# Side-chain changes in a nanobody against a Streptomyces carrier domain

The binder covers a largely helical surface of a carrier domain-containing protein from an unclassified Streptomyces. Aliphatic and aromatic side chains form a hydrophobic patch there, interspersed with polar and acidic groups. All structures here are computed, so every binding effect is a prediction rather than a measurement.

Target sequence: MSVSKQAFTDERAPYDEFMKELWAEVLGVEIDYDRGFLDNGGDSFRAVQIVNRVFEETGKEIDYLDVLEAQSPGALSRLLASAPSGR

Starting nanobody: QVKLQQSGGGLVQPGGSLRLSCAASESFSNLVDAGWYRQAPGNQRELVATITSGGSTSYADSVKGRFTISRDNAKNTVYLQMNNLEPGDTAVYYCNLVYREAPGLYNNYWGQGTQVTVSS

Computed backbone of the complex, before any changes:
């Protein structure tokens, strides 16, 4: 039963796996990791889900527009890594 | 809780114009994004137009040059001006407003829907 909870993020990309899994869950489709949020079927409703889930899981707030305009899950992951904690 | 009241739809001939309104019960001071979506029977909602809190707009290719989104912060209202309407524009139109209500707490609010019918 090896699952995502034991997958530690790389120090340089600590949120890559988290973000890939979150996009897949919220968008409900197979994600093309080289395409943006909107190109993978995102919209304002799902972008709100992403922002809220990120804050719930990490304590960090990312900008709603950064989700909508994200060019890949990796790009959003790196933005999240640099975001300040909301605590 | 933000409540949205839509108005302005109806039946129109091809080439005609309609203006949709979406009035919010709350100030736009925390508004991040506003948009119009449309849904024809049997289809998913599709994004038609957006306007950010900063005033940047975006449009679906099928409506560019014919539709204009705008807002009036003093009236807490978002508009969609629809010109040169085509039968393919027939749908229920929904406004959607995104507010940042607290750190990490964003909410979407949807209007009740307005039928637009373009028929000769």
């Amino acid at each position: 039963m090896s699952v995502s909870k034991q997958a530690f993020t790389d120090e340089r990309a600590p949120y890559d796996e988290f973000m890939k899994e979150l996009w897949a869950e919220v968008l409900g489709v197979e994600i093309d990791y080289d395409r943006g949020f909107l190109d993978n079927g995102g919209d304002s409703f799902r972008a709100v889900q992403i922002v809220n889930r990120v804050f719930e899981e990490t304590g960090k707030e990312i900008d709603y527009l950064d989700v909508l305009e994200a060019q890949s899950p990796g790009a959003l992951s790196r933005l999240l890594a640099s975001a300040p904690s909301g605590r | 809780q933000v409540k949205l009241q839509q108005s302005g739809g109806g039946l129109v001939q091809p080439g005609g114009s309609l203006r949709l309104s979406c009035a919010a019960s709350e100030s736009f001071s925390n508004l991040v994004d506003a948009g119009w979506y449309r849904q024809a029977p049997g289809n998913q909602r599709e994004l038609v137009a957006t306007i950010t809190s900063g005033g940047s707009t975006s449009y679906a290719d099928s409506v560019k040059g014919r539709f204009t989104i705008s807002r009036d912060n003093a009236k807490n209202t978002v508009y969609l001006q629809m010109n040169n309407l085509e039968p393919g524009d027939t749908a229920v139109y929904y406004c959607n407003l995104v507010y940042r209500e607290a750190p990490g707490l964003y909410n979407n609010y949807w209007g009740q829907g307005t039928q637009v019918t373009v028929s000769s």

Numbering runs sequentially along each chain and follows no antibody scheme. Initially, the binder's CDR1 meets target Y64, CDR2 meets L65, and CDR3 spreads over S44, F45, V48, V51, N52, E61 and Y64. Binder framework residue Y37 also hydrogen-bonds to target S44. Each variant is made from, and compared with, the incumbent, meaning the best design so far.

## 1. P103->Y + Y106->T

According to the prediction, P103->Y + Y106->T makes the binder worse at holding the target. In the incumbent's CDR3, P103 only grazes the target, whereas Y106 lies against target V48, V51 and Y64. The variant cannot be placed reliably. Threonine is plausibly too small to cover that patch, although the two changes are not separated. The starting design stays.

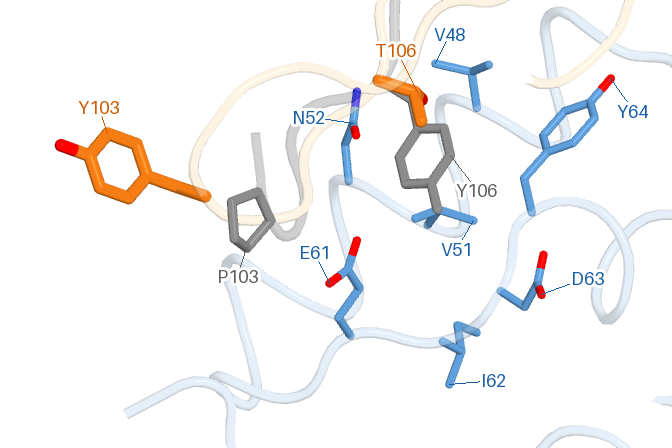
Y106->T + P103->Y overlaid on the earlier pose near target V48, E61 and Y64, with old side chains gray, new ones orange and target residues blue. Only one of the repeated predictions is pictured each time, with dashes for its possible hydrogen bonds; the discussion ignores those that don't recur across predictions.

## 2. D33->I + V98->F

The model output for D33->I + V98->F is impaired binding. Binder D33 (CDR1) hydrogen-bonds to target Y64, and V98 (CDR3) sits against target V48 and Y64. No dependable pose emerges for the variant. Phenylalanine may crowd a site sized for valine, or isoleucine may fit poorly. Neither change is kept.

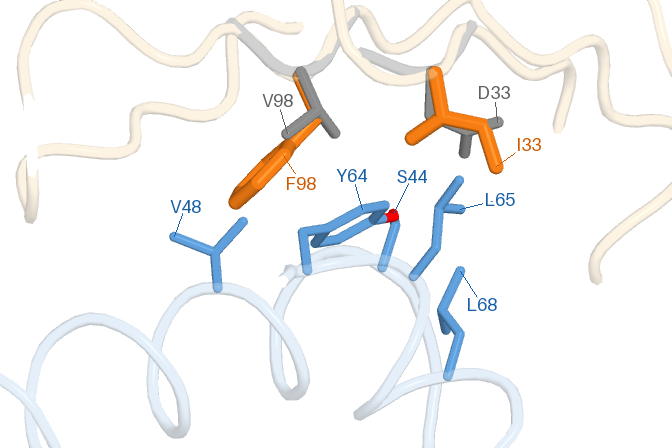
V98->F + D33->I overlaid on the earlier pose near target V48, Y64 and L65.

## 3. V32->F + P103->A

Introducing V32->F + P103->A gives a predicted decline in binding. Binder V32 (CDR1) rests on target Y64, while P103 brushes target F55 and E61. The variant's contacts are uncertain. Extra bulk at 32 could interfere, as could losing the proline that restrains CDR3. The incumbent stands.

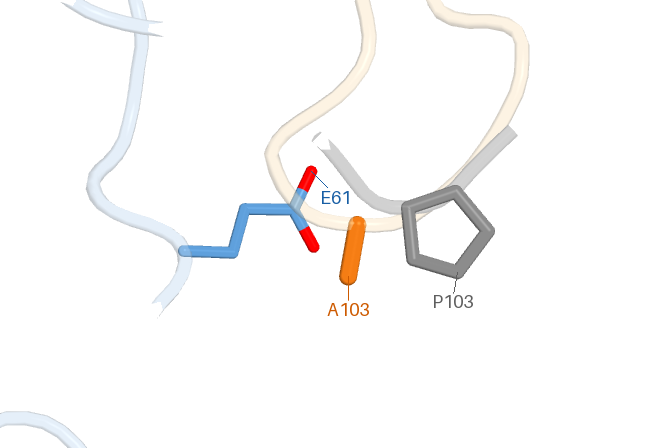
P103->A overlaid on the earlier pose beside target E61.

## 4. V32->L + P103->A

The prediction is that V32->L + P103->A weakens the binder's hold. Leucine offers target Y64 an aliphatic partner, as valine does, yet the complex again has no trustworthy arrangement. The alanine shared with variant 3 may be responsible, or position 32 may resist enlargement. Both changes are dropped.

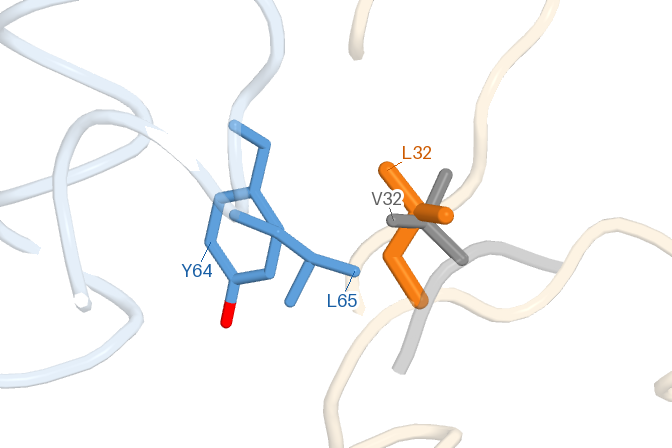
V32->L beside target Y64 and L65.

## 5. S56->R + L105->Q

For S56->R + L105->Q, the model returns improved binding. Binder S56 (CDR2) has no lasting target contact, but the longer, positively charged arginine forms a salt bridge with target E69. Position 105 in CDR3 only skims target N52 before and after. Elsewhere, binder Y37 gains packing against target D43, and binder P103 against F55. The new charge pair is the likeliest explanation, though it is not tested alone. This variant becomes the incumbent.

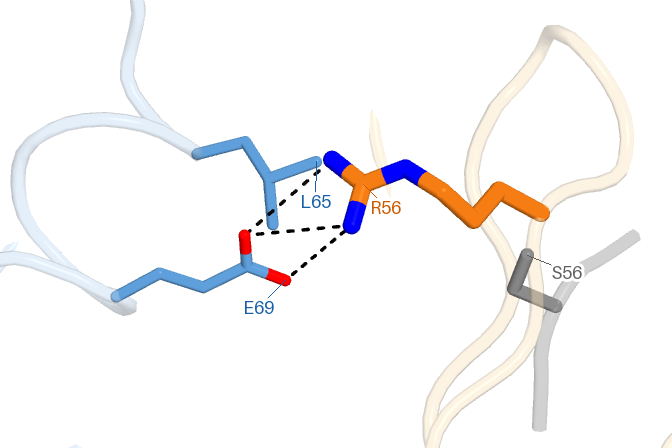
S56->R beside target L65 and E69.

## 6. V98->F + Y106->W

Introducing V98->F + Y106->W brings a large decline in computed binding. Both original CDR3 residues contact target V48 and Y64, and Y106 also hydrogen-bonds to target E61. The variant has no reliable pose. Enlarging two side chains over the same patch may overfill it, and tryptophan lacks the tyrosine hydroxyl. The incumbent is retained.

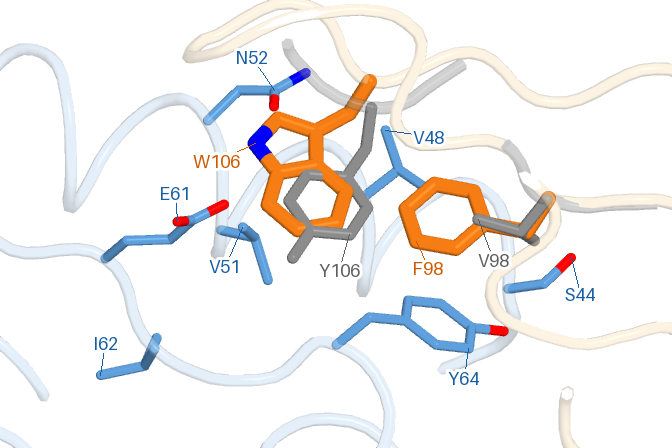
Y106->W + V98->F overlaid on the earlier pose near target V48, V51, E61 and Y64.

## 7. R56->K + V98->T

According to the prediction, R56->K + V98->T leaves the binder less able to hold the target. Lysine keeps the charge facing target E69 but has less reach than arginine. Threonine resembles valine in shape but would bring a hydroxyl to the hydrophobic contact with target V48 and Y64. Either could be costly, and the uncertain pose cannot distinguish them. Neither is carried forward.

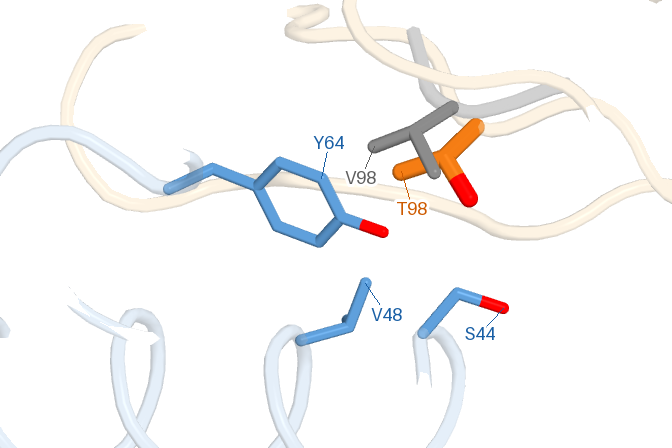
V98->T beside target S44, V48 and Y64.

## 8. N96->S + P103->Y

The model output for N96->S + P103->Y is improved binding. In CDR3, serine preserves the hydrogen bond from position 96 to target S44. Where proline rests only on target F55, Y103 lies against F55, E61 and G86 and hydrogen-bonds to the backbone of E61, P84 and G86. Binder D33 loses its hydrogen bond to target Y64 but gains contact with L65.

Tyrosine probably helps by offering both a ring and a polar tip to the target's loops. Its success here also points to Y106->T as the liability in variant 1. Both changes enter the incumbent.

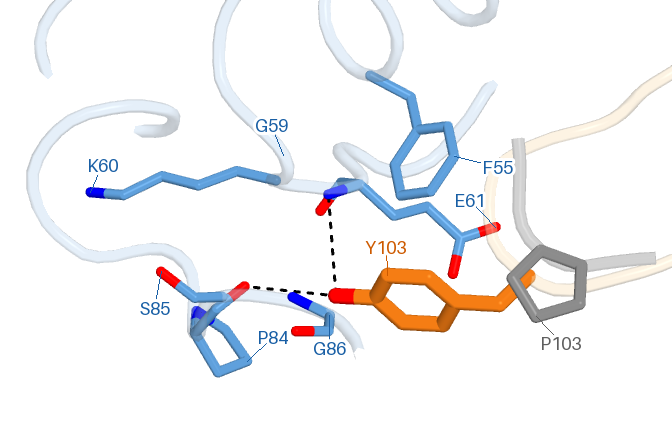
P103->Y among target F55, E61, P84, S85 and G86.

## 9. G104->K

Introducing G104->K produces a large predicted decline in binding. The CDR3 glycine hydrogen-bonds through its backbone to target E61, and with lysine the binder cannot be positioned confidently. A positive charge near glutamate looks attractive, but this stretch of loop probably depends on glycine's small size or backbone freedom. Glycine stays.

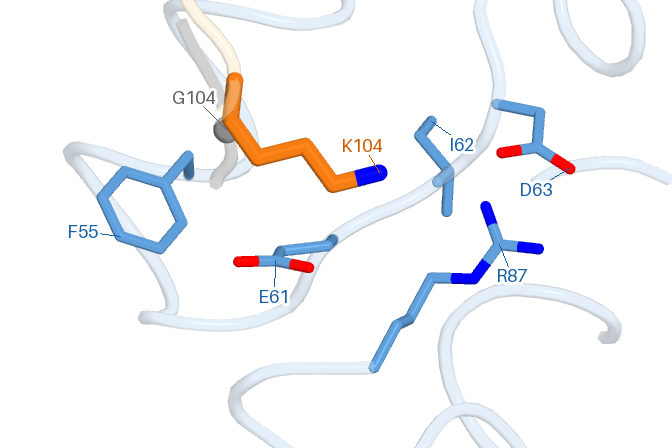
G104->K near target F55, E61, D63 and R87.

## 10. G104->I + Y106->R

By the prediction, G104->I + Y106->R makes the binder far worse at holding the target. The changes put a branched side chain on the glycine beside target E61 and replace the ring covering target V48, V51 and Y64 with a charged group. The resulting contacts are unresolved. Given variant 9, losing glycine may suffice to explain the result. The incumbent is unchanged.

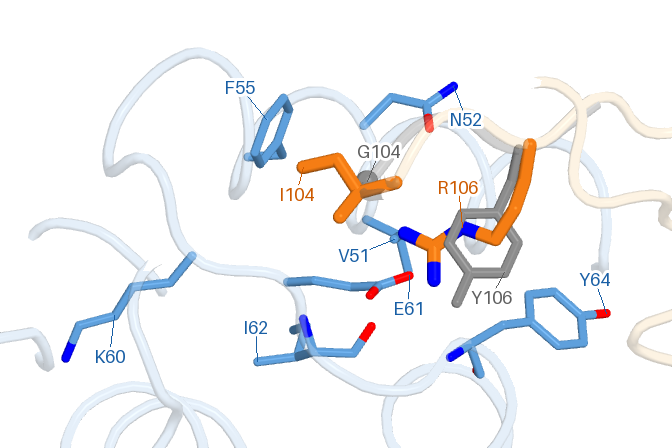
Y106->R + G104->I overlaid on the earlier pose near target V51, F55, E61 and Y64.

## 11. V32->I + Y106->F

For V32->I + Y106->F, the model returns severely impaired binding. Phenylalanine keeps the ring of binder Y106 but lacks the hydroxyl for hydrogen bonding to target E61. Binder V32 now makes only marginal contact with target Y64, which suggests that the hydroxyl matters. However, the pose is unreliable, and every variant enlarging position 32 has fared worse, so isoleucine remains suspect. Both changes are discarded.

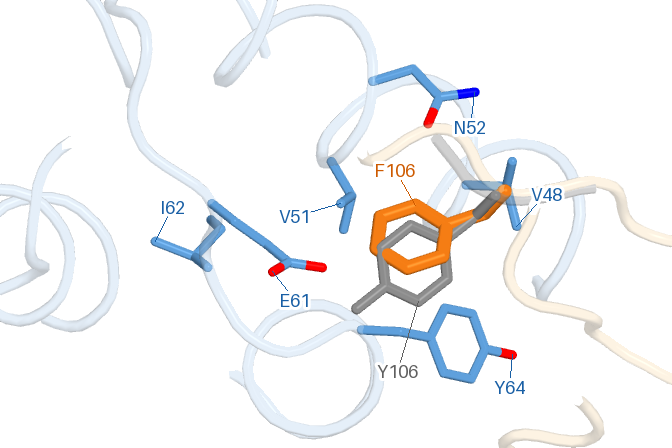
Y106->F overlaid on the earlier pose near target V48, V51, E61 and Y64.

## 12. T52->I + S58->R

Introducing T52->I + S58->R gives a decline in modeled binding. In CDR2, isoleucine meets target L65 as threonine does. Binder S58 lightly touches target E69, but arginine settles against target L38 without forming a salt bridge. Binder D33 regains its hydrogen bond to target Y64, while binder R100 loses packing against E61. These mixed shifts do not clearly explain the result. The incumbent remains.

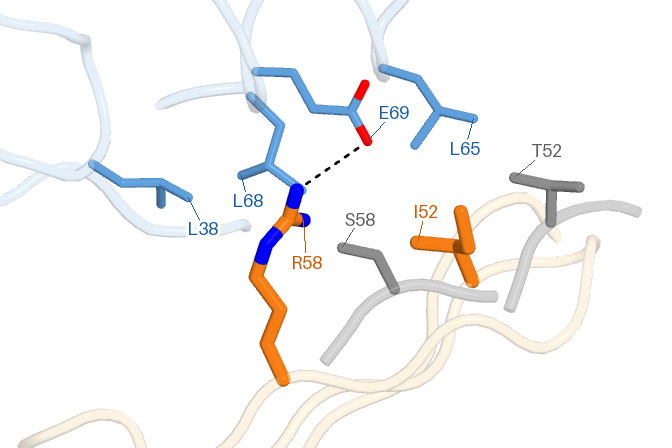
T52->I + S58->R near target L38, L65, L68 and E69.

## 13. D33->W

According to the prediction, D33->W makes the binder better at holding the target. The CDR1 aspartate contacts target Y64 and L65, and tryptophan extends that coverage to S44 and L68. A broad indole ring plausibly suits this mostly nonpolar surface better than a carboxylate does. The gain comes despite binder Y37, L47 and N108 losing packing against target D43, L38 and V48, respectively. W33 joins the incumbent.

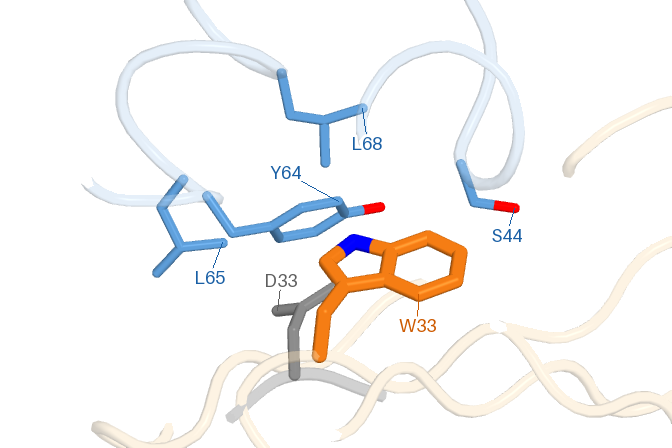
D33->W beside target S44, Y64, L65 and L68.

## 14. R100->P

The model output for R100->P is greatly impaired binding. The CDR3 arginine forms a salt bridge with target E61, whereas proline makes no persistent contact. Binder G104 and Y106 also lose their hydrogen bonds to E61. Proline therefore seems both to remove a charge pair and to disturb the loop around this glutamate. Arginine is retained.

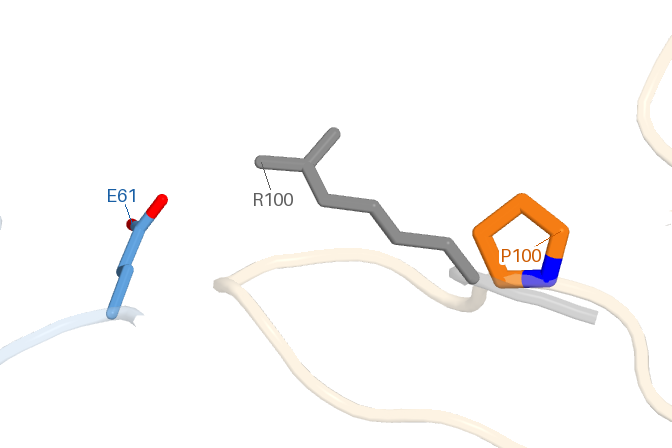
R100->P beside target E61.

## 15. W33->A

Introducing W33->A causes a steep decline in predicted binding. Alanine keeps contact with target Y64 but no longer reaches S44, L65 or L68. The peripheral packing lost in variant 13 returns, while hydrogen bonds from binder Y37 to target S44 and from binder N108 to the F45 backbone disappear. This supports a direct role for the large ring, which stays in the incumbent.

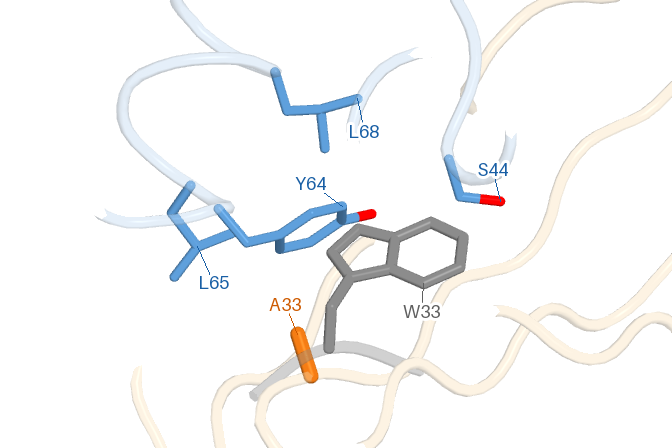
W33->A beside target S44, Y64, L65 and L68.

## 16. S96->T + G104->S

The prediction is that S96->T + G104->S loosens the binder's hold. Threonine loses the hydrogen bond from position 96 to target S44. Binder S104 contacts target F55 and hydrogen-bonds to E61, but neighboring Y103 loses its packing against target F55, E61 and G86. Even a small side chain at 104 may displace the tyrosine, although the loss at 96 could also contribute. Neither change is adopted.

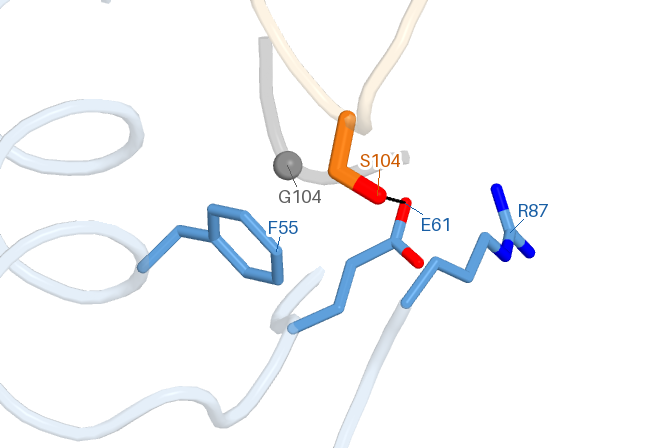
G104->S near target F55, E61 and R87.

## 17. S58->T + S96->N

For S58->T + S96->N, the model returns improved binding. Neither serine nor threonine at binder position 58 steadily engages the target, and the restored N96 hydrogen-bonds to target S44 as serine does. Binder N108 loses hydrogen bonds to target S44 and the F45 backbone. The contacts do not account for the improvement. Both changes are carried forward.

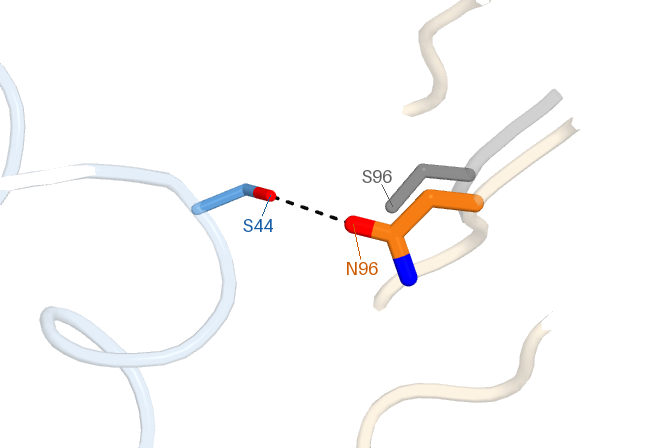
S96->N beside target S44.

## The resulting design and the target's preferences

Variant 17 is the best design overall, with a confidently modeled interface and far better predicted binding than the start. Its net changes are D33->W + S56->R + S58->T + P103->Y + L105->Q.

Final nanobody: QVKLQQSGGGLVQPGGSLRLSCAASESFSNLVWAGWYRQAPGNQRELVATITSGGRTTYADSVKGRFTISRDNAKNTVYLQMNNLEPGDTAVYYCNLVYREAYGQYNNYWGQGTQVTVSS

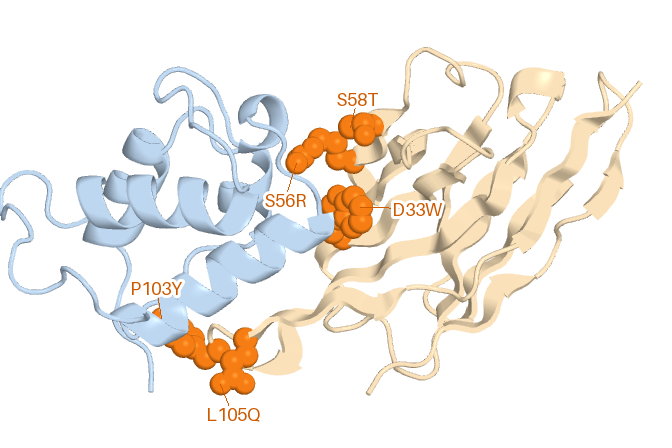
The whole final complex, with the target pale blue, the binder pale orange and side chains that differ from the start as orange spheres.

The predictions favor a binder that covers the hydrophobic patch with closely fitting side chains. Tryptophan at 33 spans target Y64, L65 and L68, valine at 98 meets V48 and Y64, and tyrosine at 106 extends to V51. They also favor surrounding target E61 with an arginine at 100, a glycine backbone at 104 and tyrosines at 103 and 106, with Y103 also reaching target F55 and the loop from P84 to G86. Arginine at 56 pairs with target E69, while binder Y37 and N96 supply hydrogen bonds to target S44. Support is most direct for binder W33, R100 and G104, each tested by a single change.

The same predictions argue against shrinking position 33, placing proline at 100 or adding a side chain at 104. Less decisively, because the changes come in pairs, they discourage enlarging binder V32, making V98 bulkier or more polar, and replacing Y106, even with another aromatic residue.